# Mutating a minibinder against an ABM domain-containing protein

The target is an ABM domain-containing protein from Micrococcales.

Target sequence: MSIVVVARLFPKPGRKADFLAALEAASPAIHAERGCELYAGHEAPDGSLVLIEKWATQADLDAHAVGEPVLAYRAAKAEFEERPPVVEALVPLGYGDATRGTV

Starting minibinder: DAELEATIEKMEEFLEELKEENPEAYEIAKRYYDAAKKRLDELEAKGVETEAIRWEKQRIADKIYAMKLRIKRELESGKVSMEDLERKVREIFR

Backbone model:
Amino acid sequence: MSIVVVARLFPKPGRKADFLAALEAASPAIHAERGCELYAGHEAPDGSLVLIEKWATQADLDAHAVGEPVLAYRAAKAEFEERPPVVEALVPLGYGDATRGTV
Amino acid sequence: DAELEATIEKMEEFLEELKEENPEAYEIAKRYYDAAKKRLDELEAKGVETEAIRWEKQRIADKIYAMKLRIKRELESGKVSMEDLERKVREIFR
């Protein structure tokens, strides 16, 4: 059963480019993790970032949360982060066809 | 929390390896790690975990892991003096 994660991220003023560089550098290793089906950053209009993730199973998400790739990413972006991320783990409703009813 | 515990476990494992492989780098890493760990323990001992406390613990954990990665990278380069290594580690904990 897949898990979707939505995270709102808050770069420091003037440091968004540095934050984005850390996210870009971390993405290949995170994308290579078992069960990673989506790990996609987005810019929001207010200057914050929204990360949308999909993991094939809860166990895959749990492994990601303590894995080297995310620990390295957290270490790399920490200097550029203004305040804590807001993170929600979500269970897909899965209505309609699979392409348009899931992420 | 599991992410904090994972950071500590990975750093302590790294320190054990470093002690054997490069004692001078180990002494640098150990000083900064011990200070950071002491602060983490103090925050844990308060017994009440506000959002501010949780955030401070996360930032300390991130710095510990950043130190691990920086030391590993610098030593693998083969080109760092211990004076330069300590300067770079000190910058992380500023």

Every structure and binding outcome here comes from a structure prediction model, and none has been measured.

Mutant 1. What happens on changing the binder's glutamate 5 to arginine? This helix 1 residue makes no consistent contact with the target. Prediction: The modelled interaction is essentially unchanged, and the starting design remains the running best. Arg5 finds no steady partner either, which probably explains why reversing the charge matters so little.

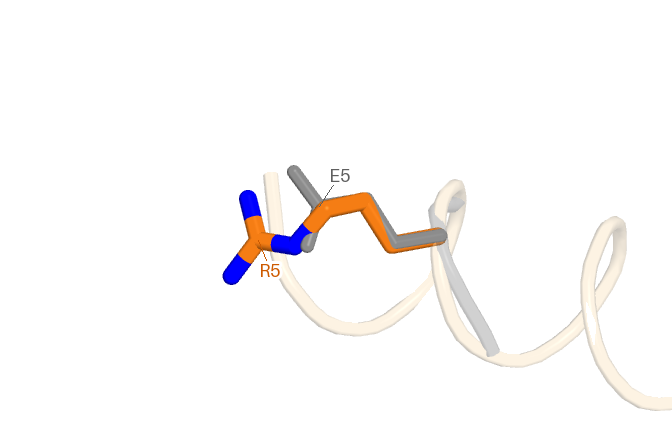
Glutamate 5 to arginine, with the old side chain gray and the new one orange; target residues, blue in close-ups, are too distant to appear here. Throughout, dashed lines are the polar contacts of just the one model drawn; the description keeps to bonds found in a majority of the models.

Mutant 2. What about alanine 6 to tyrosine? Also in helix 1, Ala6 rests against the target's Val66. Prediction: The effect is strongly negative. The binder no longer has a reliable modelled position on the target, suggesting that a spot suited to a methyl group cannot take an aromatic ring.

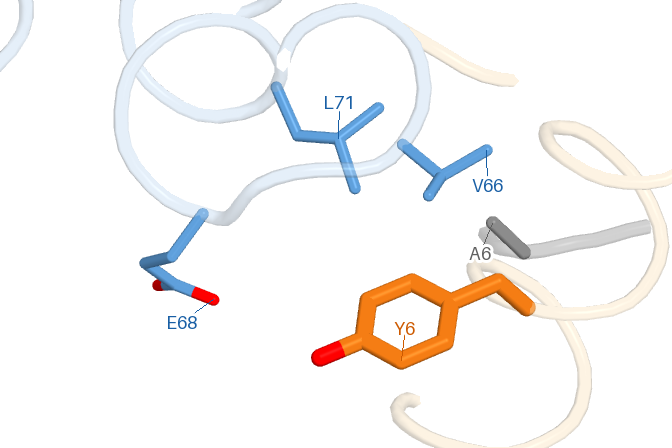
Alanine 6 to tyrosine, beside target Val66, Glu68 and Leu71.

Mutant 3. How do alanine 6 to methionine, lysine 10 to histidine and glutamine 58 to aspartate fare together? In helix 1, Ala6 touches target Val66, and Lys10 lies against target Glu68 and Leu71. Gln58, in helix 3, grazes target Arg74. Prediction: The mutant scores far below the running best, with no dependable binding arrangement. Crowding at position 6 is plausible, but any of the three mutations could contribute.

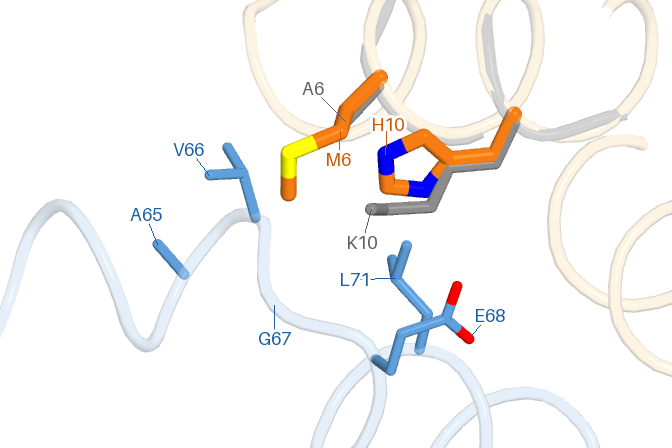
Lysine 10 to histidine and alanine 6 to methionine, overlaid on the earlier pose near target Val66, Glu68 and Leu71.

Mutant 4. What does aspartate 62 to glutamate do? Asp62, in helix 3, sits against target Arg74 and Ala78. Prediction: The modelled interaction gets weaker. Glu62 keeps both contacts but lies close to the target's Glu81. Repulsion between these acids may outweigh a new hydrogen bond from binder Arg59 to the Glu81 backbone.

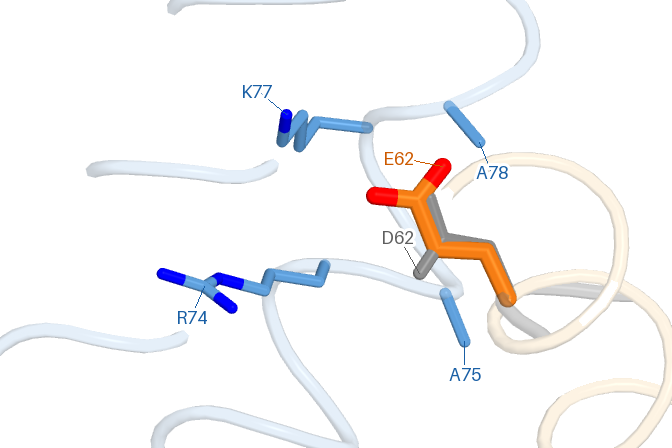
Aspartate 62 to glutamate, with target Arg74, Lys77 and Ala78.

Mutant 5. What follows from glutamate 3 to glutamine? Near the start of helix 1, Glu3 touches target Ala65 and Arg74. Prediction: The modelled interface improves, and this mutant becomes the running best. Gln3 keeps those contacts and hydrogen bonds to both Arg74 and the Ala65 backbone, while binder Asp62 gains a salt bridge with Arg74. Unlike a carboxylate, an amide can donate as well as accept hydrogen bonds, which likely suits this pair of partners.

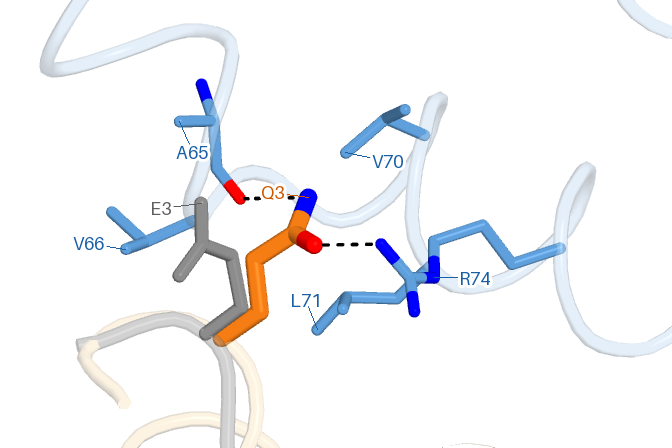
Glutamate 3 to glutamine, with target Ala65, Val70 and Arg74.

Mutant 6. With Gln3 carried forward, what does tyrosine 65 to methionine do? Tyr65, in helix 3, hydrogen bonds to target Glu68 and nestles against it and target Leu71, Ala72 and Ala75. Prediction: The modelled interface deteriorates sharply. Met65 reaches only Leu71 and Ala75, so the lost hydrogen bond and reduced packing are the likely causes.

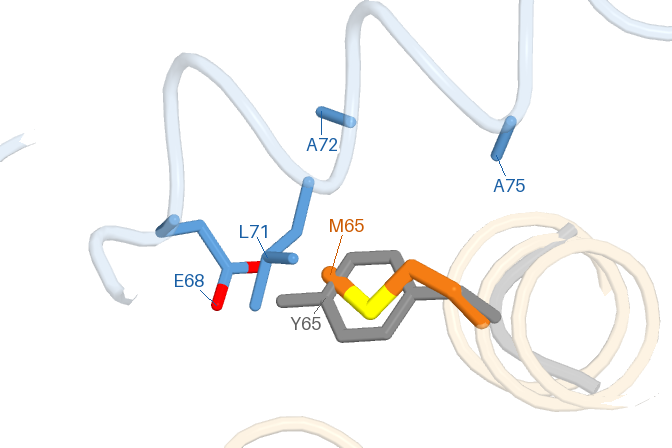
Tyrosine 65 to methionine, with target Glu68, Leu71, Ala72 and Ala75.

Mutant 7. And tyrosine 65 to valine? This replaces the same ring, which spans the target helix from Glu68 to Ala75. Prediction: The mutant scores far below the running best and cannot be placed on the target with confidence. Valine has no hydroxyl and is probably too short to cover this patch.

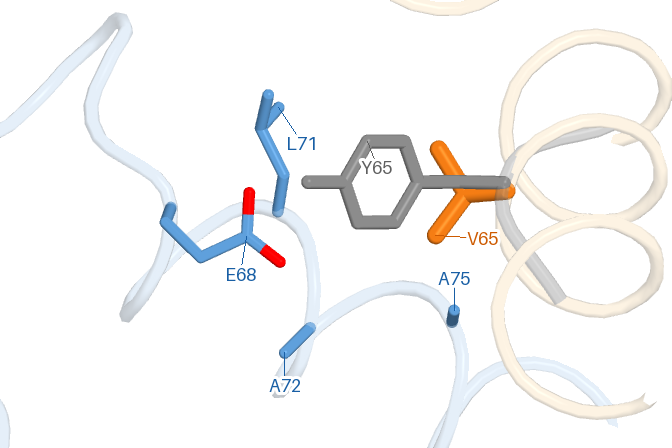
Tyrosine 65 to valine, overlaid on the earlier pose near target Glu68, Leu71, Ala72 and Ala75.

Mutant 8. What comes of aspartate 62 to arginine? Asp62 now forms a salt bridge with target Arg74 and touches target Ala78. Prediction: The effect is strongly negative, and no trustworthy pose emerges. A long, positive side chain presumably turns the attraction to Arg74 into repulsion.

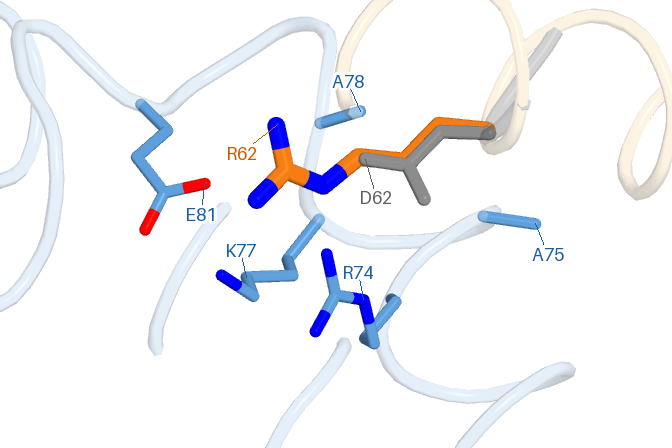
Aspartate 62 to arginine, overlaid on the earlier pose near target Arg74, Ala78 and Glu81.

Mutant 9. How does alanine 6 to histidine fare? Ala6 still leans on target Val66. Prediction: The modelled interaction gets much weaker. His6 touches Val66 and hydrogen bonds to its backbone, but binder Lys10 leaves target Leu71, and binder Lys68 loses its salt bridge with target Glu68. The ring may nudge the binder out of position, costing more than the new bond returns.

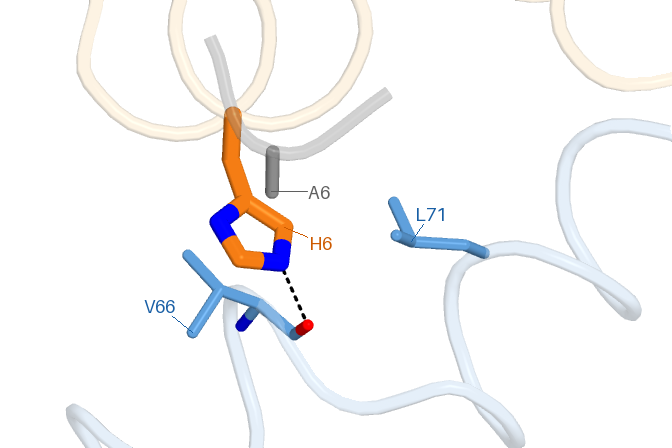
Alanine 6 to histidine, beside target Val66 and Leu71.

Mutant 10. What about tyrosine 65 to tryptophan? Tyr65 covers target Leu71, Ala72 and Ala75 while hydrogen bonding to target Glu68. Prediction: The mutant scores far below the running best, and its placement becomes uncertain. Being aromatic seems insufficient here, perhaps because the wider ring fits poorly and cannot reproduce the hydroxyl's bond.

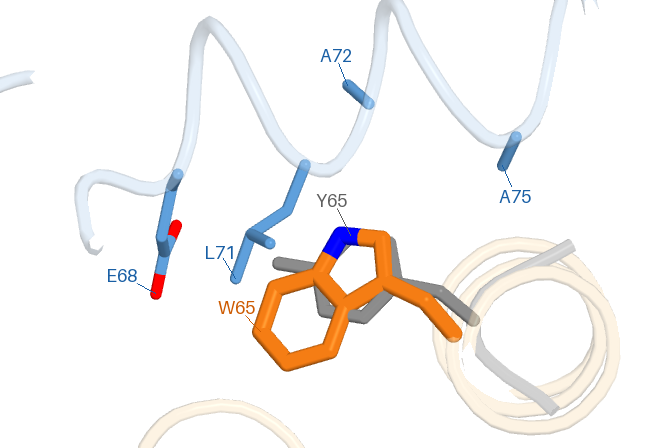
Tyrosine 65 to tryptophan, with target Glu68, Leu71, Ala72 and Ala75.

Mutant 11. What does tryptophan 55 to histidine change? Trp55, in helix 3, lies across a target loop at Glu81, Arg83 and Pro84. Prediction: The mutation is predicted to weaken binding. His55 retains only Pro84, probably because its smaller ring covers less of the loop.

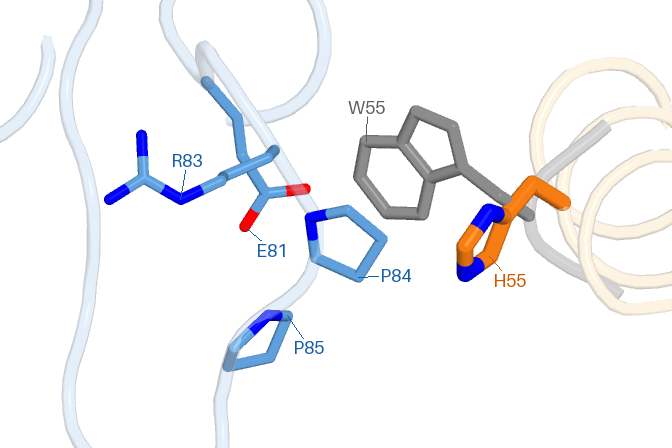
Tryptophan 55 to histidine, with target Glu81, Arg83, Pro84 and Pro85.

Mutant 12. What if alanine 6 to tryptophan, glutamine 58 to histidine and tyrosine 65 to tryptophan come together? Ala6 meets target Val66, Gln58 now rests on target Arg74, and Tyr65 spans target Glu68 to Ala75. Prediction: The effect is strongly negative, leaving no reliable complex. This agrees with the earlier ring substitutions at positions 6 and 65, though the individual contributions cannot be separated.

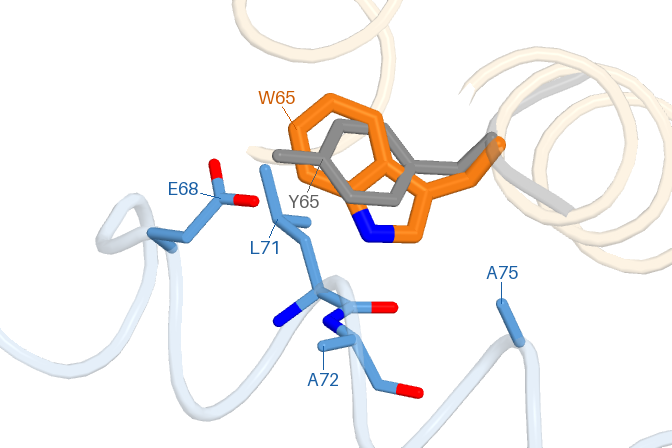
Tyrosine 65 to tryptophan in this mutant, overlaid on the earlier pose near target Glu68, Leu71, Ala72 and Ala75.

Mutant 13. How about alanine 2 to isoleucine, glutamine 3 to phenylalanine and alanine 66 to leucine? Binder Ala2 (helix 1) and Ala66 (helix 3) only brush target Val66 and Ala75, respectively, while Gln3 hydrogen bonds to target Ala65 and Arg74. Prediction: The modelled interface deteriorates greatly. Ile2 settles against target Val66, Phe3 touches target Ala65, Val70 and Arg74, and Leu66 remains peripheral. The added nonpolar contact may fail to repay the loss of Gln3's hydrogen bonds, although no mutation is tested alone.

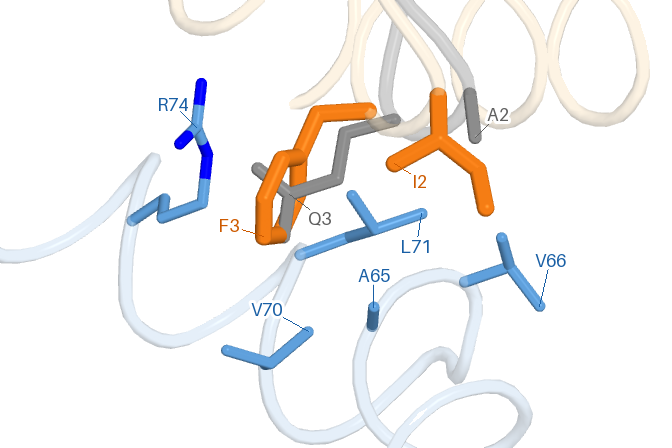
Glutamine 3 to phenylalanine and alanine 2 to isoleucine, with target Ala65, Val66, Val70 and Arg74.

Mutant 14. What results from alanine 6 to glutamine, threonine 7 to valine and aspartate 62 to asparagine? Ala6 touches target Val66, its neighbour Thr7 skims target Leu71, and Asp62 pairs with target Arg74 beside Ala78. Prediction: The modelled interaction gets weaker. Gln6 and Asn62 preserve the packing, and Val7 sits against Leu71. However, the salt bridge to Arg74 disappears, as does the one from binder Lys68 to target Glu68, which may explain the combined decline.

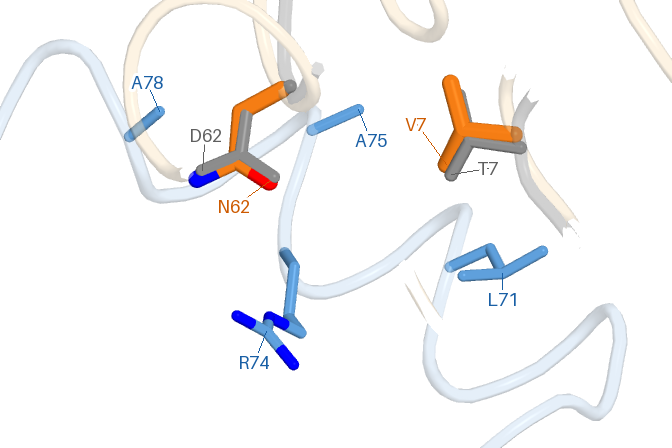
Aspartate 62 to asparagine and threonine 7 to valine, with target Leu71, Arg74 and Ala78.

Mutant 15. What do arginine 31 to lysine, glutamine 58 to serine and arginine 59 to glutamine do together? Gln58 rests on target Arg74, while Arg31 (helix 2) and Arg59 (helix 3) have no lasting target contact. Prediction: The trio is predicted to strengthen binding, and all three mutations join the running best. Ser58 hydrogen bonds to Arg74, whereas Lys31 and Gln59 remain unengaged, and binder Lys68 loses its salt bridge with target Glu68. The new hydrogen bond is a plausible reason, but the gain can be credited only to the set.

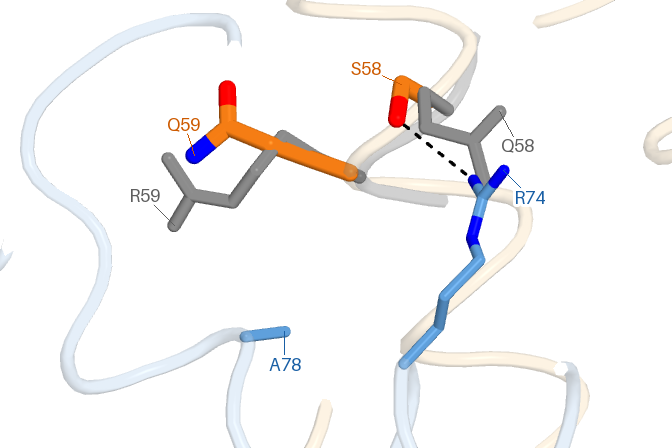
Glutamine 58 to serine and arginine 59 to glutamine, with target Arg74 and Ala78.

Mutant 16. How do alanine 6 to valine, tyrosine 65 to methionine and lysine 68 to tyrosine fare? Ala6 touches target Val66, Tyr65 spans target Glu68 to Ala75, and Lys68, in helix 3, now hardly reaches Glu68. Prediction: The mutant scores below the running best. Val6 keeps its contact, Met65 meets only target Leu71 and Ala75, Tyr68 has no steady partner, and binder Lys10 slips off Leu71. Losing Tyr65 probably contributes, though the contacts do not explain why the drop is milder than in mutant 6.

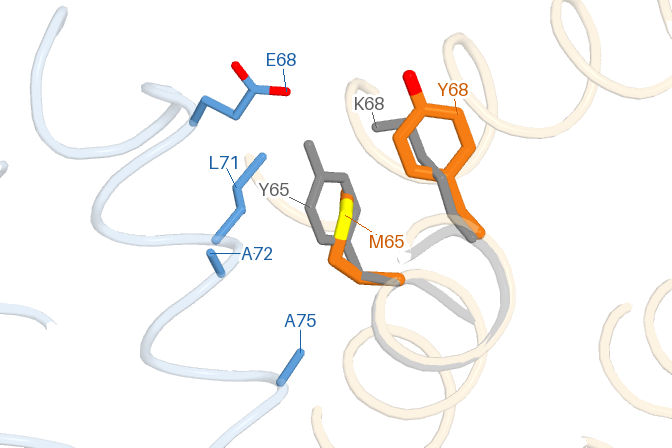
Tyrosine 65 to methionine and lysine 68 to tyrosine, with target Glu68, Leu71, Ala72 and Ala75.

The overall best is mutant 15, which carries Gln3, Lys31, Ser58 and Gln59. It scores far above the starting design, and its interface is confidently predicted.

Final sequence: DAQLEATIEKMEEFLEELKEENPEAYEIAKKYYDAAKKRLDELEAKGVETEAIRWEKSQIADKIYAMKLRIKRELESGKVSMEDLERKVREIFR

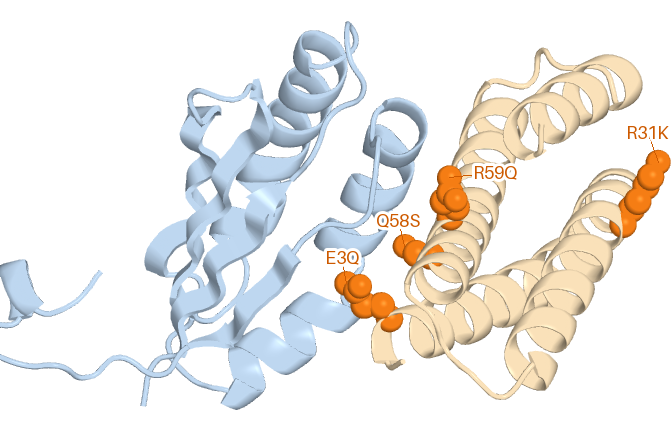
The whole final complex, with the target pale blue, the binder pale orange and side chains that differ from the start as orange spheres.

What does this target want from a binder? Around target Arg74, the predictions favor polar partners: an amide at binder position 3 that also bonds to the target's Ala65 backbone, a short acid at 62 and, less certainly, a serine at 58. They favor tyrosine at binder position 65, covering target Leu71, Ala72 and Ala75 while bonding to Glu68, and a broad tryptophan at 55 against the target loop. Binder Ala6, Lys10 and Leu69 complete the packing on target Val66, Leu71 and Ala72, respectively, while the salt bridge from binder Lys68 appears dispensable.

On the binder, the predictions argue against bulky rings at position 6, shrinking Trp55, replacing Tyr65, and lengthening Asp62 or reversing its charge. Combinations that trade the polar bonds around target Arg74 for extra nonpolar contact are also disfavored.